Interviewer: The starting design is a nanobody against a DUF5318 domain-containing protein from Actinomycetota.

Target: MSGDFSRSGNTSELASIDYLLAKKSLLREYKAGQIAKHELCDAHPDLIRAAKSIGMPSGELCEVCGSGDIVHVSYAFGPKLPSHGRCISGSDELARLRATVSQFTCYVVEVCPECHWNHLVRQF

Starting binder: QVQLVESGGGLVQAGGSLRLSCVVSGSYDRIAFMGWYRQAPGKQRELVAAIIFFEAIYYVDSVKGRFTISKDNAKKTVYLQMNSLKPEDTADYFCNLRPGLDEDDEVWGQGTQVTVSS

In silico complex, binder last:
């Protein structure tokens, strides 16, 4: 599994995928002038809305625009979840999902609310 | 108005392969979610595979490594390549498209039947 950093012996941690290397590779191409800003800053309007209303601060500045504060938004998808996926508003909701739903994948997405950069961070 | 037409279902032997197609017609601007659901007799519809607007691809665990979702934007078509088919994959397969995740404007196709014989 590419991008899996968790090797602590917890089975759920072993199944996770981390996207840091993919992100660094993409940003390297951008900084070299091989990808245009508008190709990276293409977040869907609903993702931008979610980022602004329930985005969790990451403490990082956007590497594309240099000024936006990156936030994280999480989405859960699974065979028994709602057909449009479930946007997770905090750690309490995630804990309830883990307790009540036997199968789902959680996607953590970083978003710049200013320039609309977006990229996967991890999934588990 | 957007319409979805599925094709590619049929009868296949266990271990065989099928490719489902979903042709998207009509005018749309942004798509948040394109996915395949299935419904076996007597069961609730379940999400099988999806392409999500932040470049993620979802698969339900039972099909990982066997099914591949893809899209062709020029043909406005979403595919589900189904390999190593098992009798438990027998279901009606439905294409679903959503312009936004937080709006109730999703579109469903009429479905295509897949039957996997042992």
């Amino acid at each position: 599994m590419s991008g899996d950093f968790s090797r602590s012996g917890n089975t759920s941690e072993l199944a996770s995928i981390d996207y840091l290397l993919a992100k660094k590779s993409l940003l390297r191409e951008y900084k070299a002038g091989q990808i245009a800003k508008h190709e990276l800053c293409d977040a869907h309007p609903d993702l931008i809305r979610a980022a602004k209303s329930i985005g969790m601060p990451s403490g990082e500045l956007c590497e594309v625009c240099g000024s936006g504060d990156i936030v994280h938004v999480s989405y859960a998808f699974g065979p028994k979840l709602p057909s449009h996926g479930r946007c997770i508003s905090g750690s309490d909701e995630l804990a309830r999902l883990r307790a009540t739903v036997s199968q789902f994948t959680c996607y953590v997405v970083e978003v710049c609310p200013e320039c609309h950069w977006n990229h996967l961070v991890r999934q588990f | 108005q957007v319409q979805l037409v599925e094709s590619g279902g049929g009868l296949v032997q266990a271990g065989g392969s099928l490719r489902l197609s979903c042709v998207v017609s009509g005018s749309y601007d942004r798509i948040a979610f394109m996915g395949w659901y299935r419904q076996a007799p007597g069961k609730q519809r379940e999400l099988v595979a999806a392409i999500i607007f932040f470049e993620a691809i979802y698969y339900v665990d039972s099909v990982k490594g066997r099914f591949t979702i893809s899209k062709d934007n020029a043909k406005k078509t979403v595919y589900l390549q189904m390999n190593s088919l098992k009798p438990e994959d027998t279901a009606d397969y439905f294409c679903n498209l959503r312009p936004g995740l937080d709006e109730d404007d999703e579109v469903w196709g009429q479905g295509t039947q897949v039957t996997v014989s042992s």

How does it sit?

Designer: Its CDR2 loop lies across the target's strands, around Y75, F77, Y107, V109 and L120. CDR1 and CDR3 meet the stretch from target D42 to D46, while CDR3 and the framework reach a target loop carrying S83 and H84. Numbering is sequential along each chain. Every structure, gain, loss and neutral result here is computed rather than measured.

Interviewer: What happens with I52K+A56V+P99N?

Designer: Binder I52 rests on target F77 and Y107, A56 touches target Y107 and L120, and the P99 backbone hydrogen-bonds to target H44. The calculation strongly disfavors this mutant, and gives it no reliable placement. Burying lysine against aromatic rings is a plausible cause, though the edits are not separated.

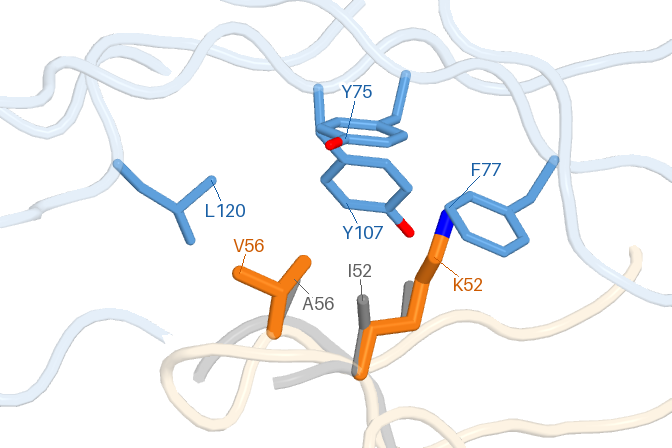
I52K+A56V laid onto the earlier pose near target Y75, F77, Y107 and L120, with old side chains gray, new ones orange and target residues blue. Only one of the repeated predictions is pictured each time, with dashes for its possible hydrogen bonds; the text goes by what most predictions agree on, which may be fewer bonds.

Interviewer: And F33Y+A56I?

Designer: Binder F33 touches target F77, and little A56 sits against target Y107 and L120. The modelled interface improves, making this the parent sequence. The pose shifts: Y33 meets target S83 and H84, and I56 spans target Y75, F77, Y107 and V109. Isoleucine probably fills that hydrophobic patch better, but either edit could contribute.

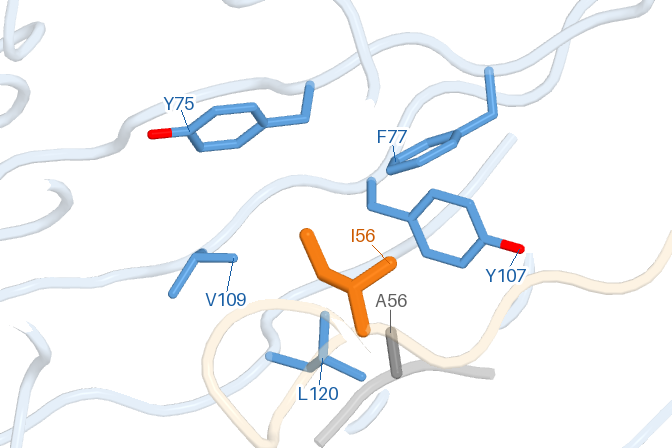
A56I beside target Y75, F77, Y107, V109 and L120.

Interviewer: What about R30D+Y58L?

Designer: Binder R30 lies along target H44 and P45, and Y58 against target F77. The pair is disfavored by the calculation. D30 keeps contact with both of its target neighbors, and L58 reaches target F77 and Y107, so the contacts explain little. A negative charge near target D42 may be unwelcome.

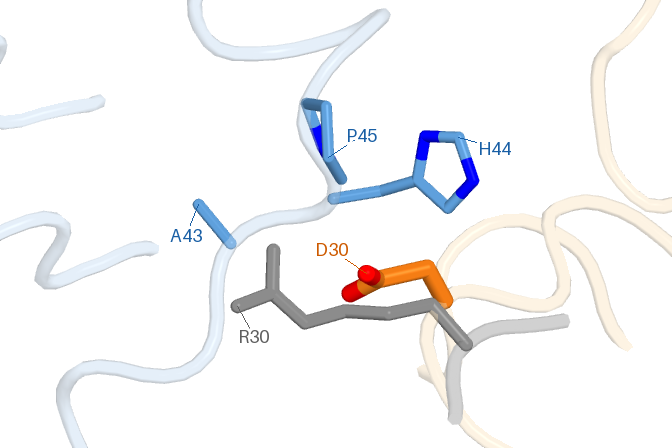
R30D beside target A43, H44 and P45.

Interviewer: How does D102E fare?

Designer: Binder D102, in CDR3, sits near another negative charge, target D46. The modelled interface is essentially unchanged, so the parent sequence stays. Glutamate finds no lasting contact, and its extra length leaves the charge the same.

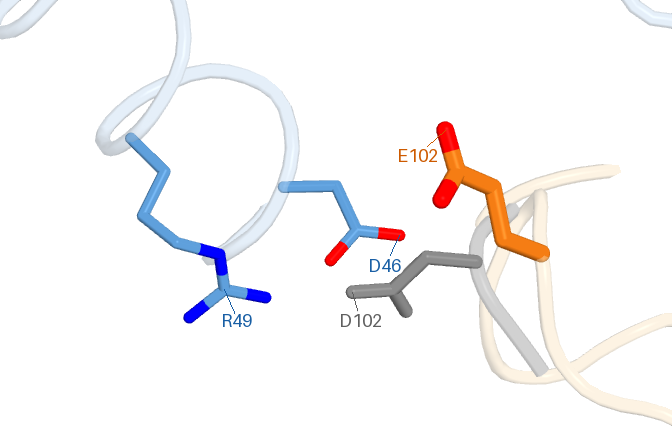
D102E near target D46 and R49.

Interviewer: And D102Y?

Designer: This replaces the same acid near target D46 with a neutral ring. The calculation favors it, and it joins the parent sequence. Y102 leans on target H84. Since glutamate makes no difference, relief of charge repulsion is a likely reason, perhaps helped by the ring's contact.

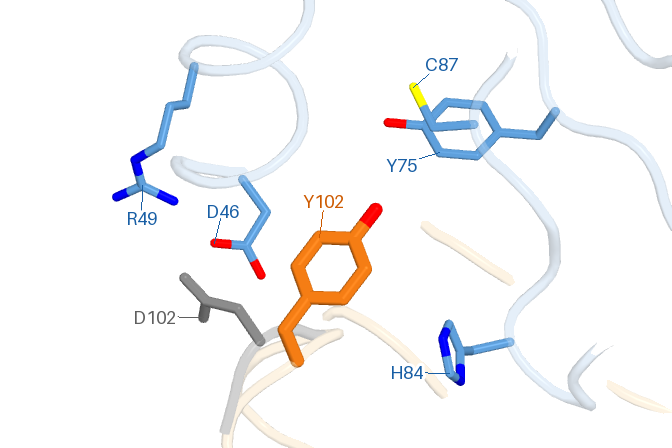
D102Y among target D46, R49, Y75 and H84.

Interviewer: What does I57V+R98Y do?

Designer: The binder's I57 backbone hydrogen-bonds to target Y107, and R98 to target S83. The modelled interface deteriorates sharply. The pose moves and both bonds disappear, leaving V57 grazing target D4 and Y98 skimming target S83 and H84. Valine could make the same backbone bond, so I suspect the arginine replacement, without being able to isolate it.

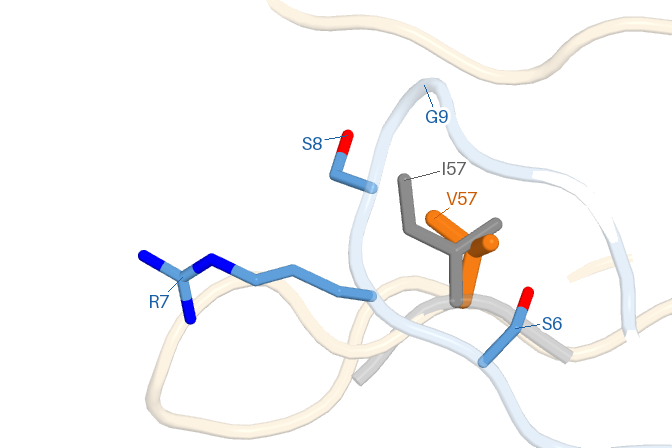
I57V, with the old binder laid onto the new pose, near target S6, R7, S8 and G9.

Interviewer: What about P99L?

Designer: Binder P99 bonds to target H44 through its backbone. The calculation is indifferent, and the edit is set aside. Leucine keeps the bond, which apparently does not need proline. Binder Y102 leaves target H84 at no evident cost.

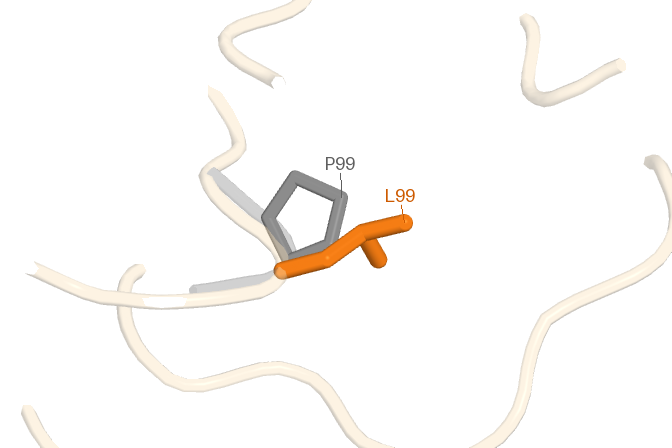
P99L, with no target residue near enough to draw.

Interviewer: And E55L?

Designer: Binder E55, in CDR2, touches target H119 and hydrogen-bonds to the backbone of target L120. This mutant is favored by the calculation and becomes the parent sequence. Leucine settles against target V109, N118, H119 and L120. Broader contact with this partly nonpolar surface seems to outweigh the lost hydrogen bond.

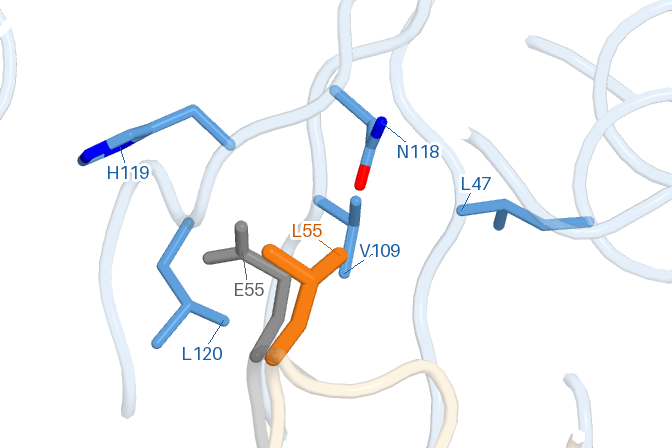
E55L beside target L47, V109, N118, H119 and L120.

Interviewer: How does Y33Q compare?

Designer: Binder Y33 rests against target H84. The modelled interface holds level, and tyrosine stays. Glutamine keeps that contact and bonds to the backbone of target S83, suggesting that this loop accepts either polar side chain.

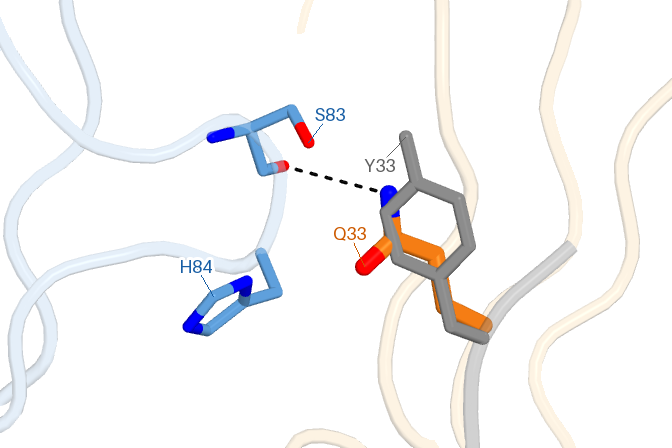
Y33Q beside target S83 and H84.

Interviewer: What happens with I56T?

Designer: Binder I56 nestles among target Y75, F77, Y107 and V109. The edit is heavily disfavored by the calculation. Threonine holds no stable contact, and binder L55, Y58 and R98 each lose an interaction too. A smaller side chain bearing a hydroxyl probably suits this hydrophobic patch poorly, and here a single edit is responsible.

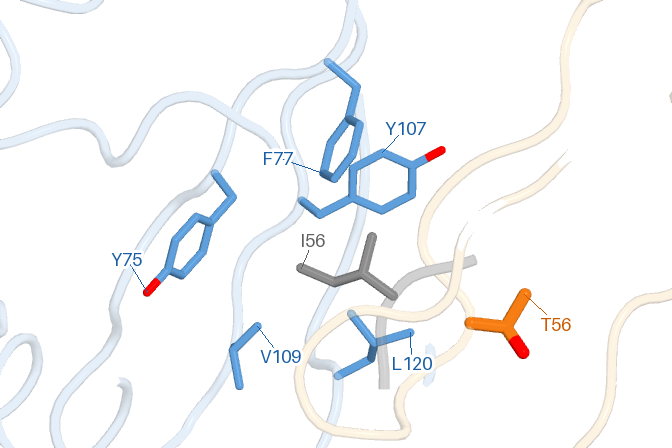
I56T among target Y75, F77, Y107 and V109.

Interviewer: And R30K+I31P?

Designer: Binder R30 bonds to the backbone of target D42 and lies along target H44 and P45, while I31 only brushes that histidine. The calculation shows no real preference, so neither edit is kept. Lysine retains the bond and adds a salt bridge to target D42, perhaps offsetting the lost packing. Proline remains peripheral.

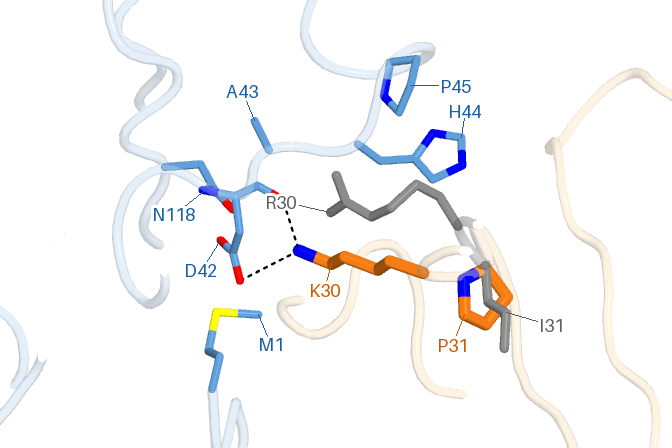
R30K+I31P near target D42, A43, H44 and P45.

Interviewer: What about Y58G+G100D?

Designer: Binder Y58 covers target F77 and G78, and G100 makes glancing contact with target H44 and D46. The modelled interface comes out about even, and the parent sequence stands. G58 hardly reaches target F77, and D100 puts negative charge near target D46. Both look costly, but new contacts may compensate: binder L47 with target F77, and binder I52 with target H84.

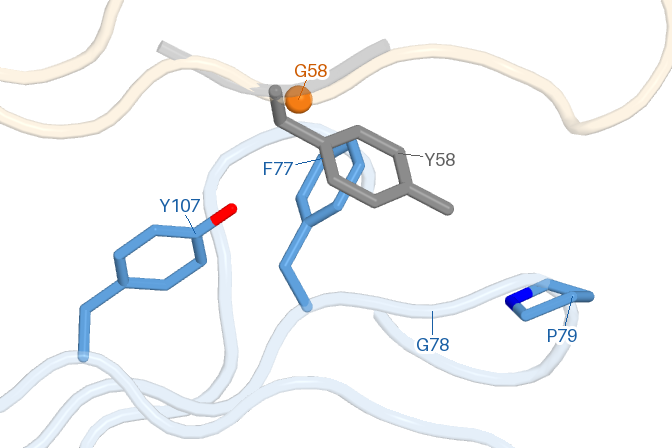
Y58G beside target F77, G78, P79 and Y107.

Interviewer: How does R98T+L101T do?

Designer: Binder R98 bonds to target S83, while L101 touches target H84 and bonds through its backbone to target D46. The modelled interface deteriorates. T101 adds a hydrogen bond to target D46 but leaves H84, and T98 has no consistent partner. Releasing that target loop may cost more than the new bond returns.

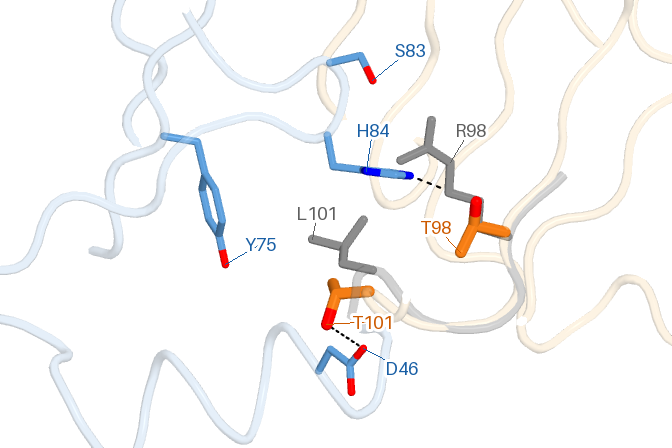
R98T+L101T near target D46, Y75, S83 and H84.

Interviewer: And F53S+R98F+Y102R?

Designer: Binder F53 sits among target H44, D46, L47 and Y75. R98 bonds to target S83, and Y102 now only skims target D46 and H84. The calculation disfavors this mutant by a wide margin, and no dependable pose emerges. Removing the well-surrounded F53 ring could be the cause, as could either other edit.

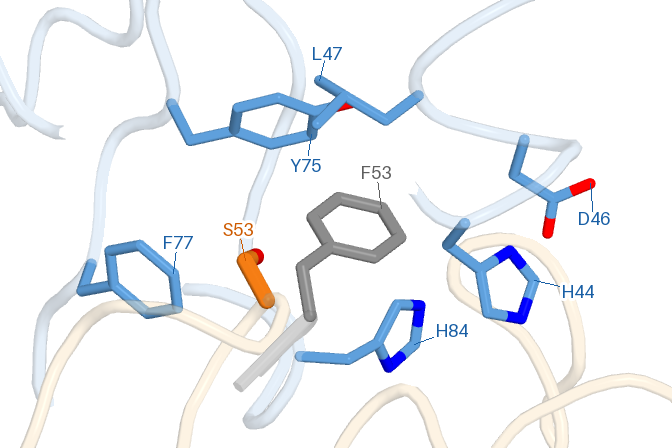
F53S among target H44, D46, L47 and Y75.

Interviewer: What does I52L+F54S+P99L do?

Designer: Binder I52 touches target F77, F54 has no persistent contact in this parent sequence, and P99 has its backbone bond to target H44. The modelled interface improves, and all three edits carry forward. L52 reaches target Y75 as well as F77, S54 stays free, and L99 keeps the bond. Binder Y33 gains a hydrogen bond to target S83 as R98 loses one. Since P99L alone is neutral in an earlier parent sequence, a better fit at 52 or removal of an idle hydrophobic ring at 54 seems the likelier reason.

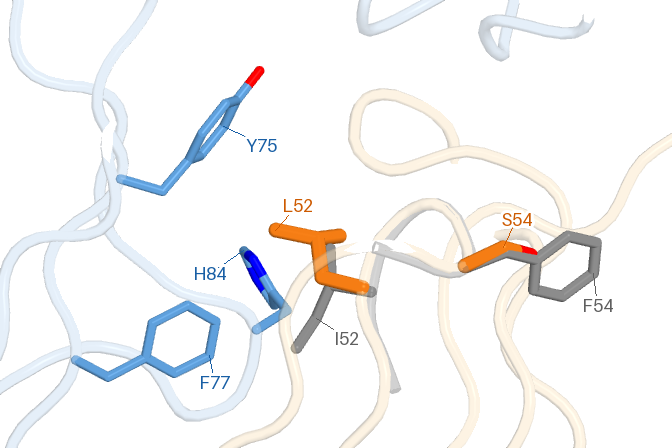
I52L+F54S with target Y75, F77 and H84.

Interviewer: What about G100H?

Designer: Binder G100 lies at the fringe of target H44 and D46. The edit is neither favored nor disfavored by the calculation, so glycine stays. Histidine touches those residues just as lightly, suggesting that a side chain here has little to grip.

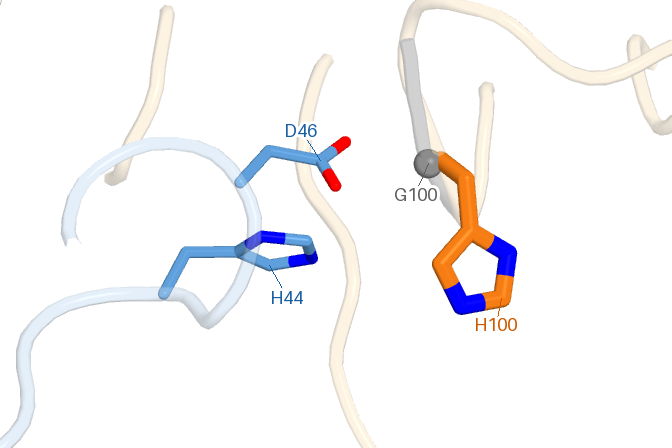
G100H near target H44 and D46.

Interviewer: And R30K alone?

Designer: Binder R30 still bonds to the backbone of target D42 and rests on target H44 and P45. The modelled interface is much the same, and arginine stays. Lysine loses target P45 but keeps the rest, so either long, positive side chain seems to serve.

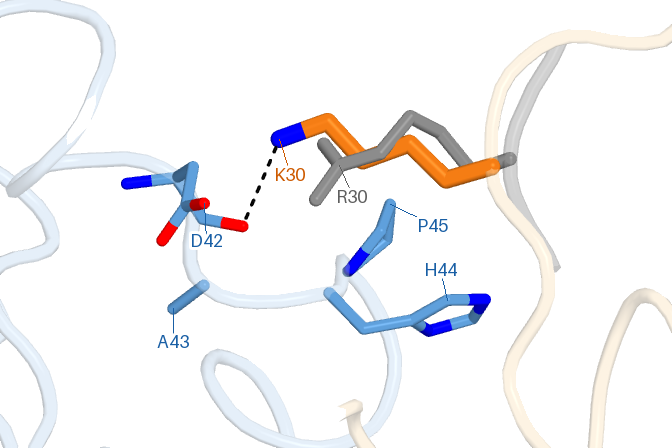
R30K beside target D42, A43, H44 and P45.

Interviewer: Which design comes out best overall?

Designer: The one carrying F33Y+I52L+F54S+E55L+A56I+P99L+D102Y. The calculation strongly favors it over the start, and its interface is predicted with confidence.

Final binder: QVQLVESGGGLVQAGGSLRLSCVVSGSYDRIAYMGWYRQAPGKQRELVAAILFSLIIYYVDSVKGRFTISKDNAKKTVYLQMNSLKPEDTADYFCNLRLGLYEDDEVWGQGTQVTVSS

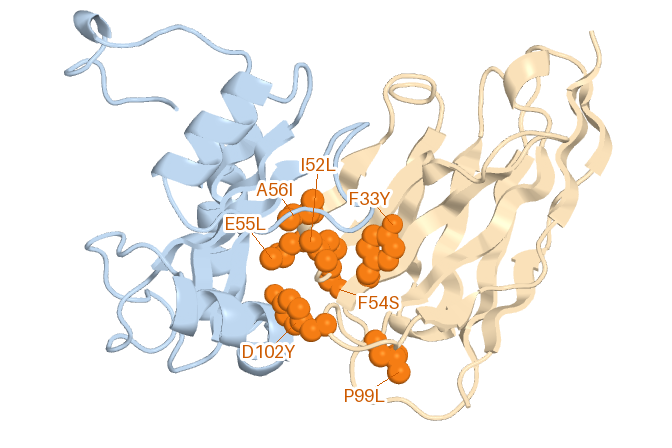
The whole final complex, with the target pale blue, the binder pale orange and side chains that differ from the start as orange spheres.

Interviewer: So what does this target want from a binder?

Designer: The predictions favor hydrophobic CDR2 side chains across its strands. The clearest cases are isoleucine at binder position 56, against target Y75, F77, Y107 and V109, and leucine at 55, by target V109 and H119. Binder L52 and F53 extend that surface, though neither is tested alone.

Around this core, they favor a neutral residue such as tyrosine at binder position 102, near target D46. They accept arginine or lysine at 30, by target D42, and tyrosine or glutamine at 33, by target S83 and H84. Binder positions 57, 99 and 101 supply backbone hydrogen bonds, while 100 is tolerant.

The predictions argue against a small polar side chain at binder position 56 and acids at 55 or 102. More tentatively, because those edits come in combinations, they discourage a charge at 52, an acid at 30, and replacing binder F53, R98 or L101.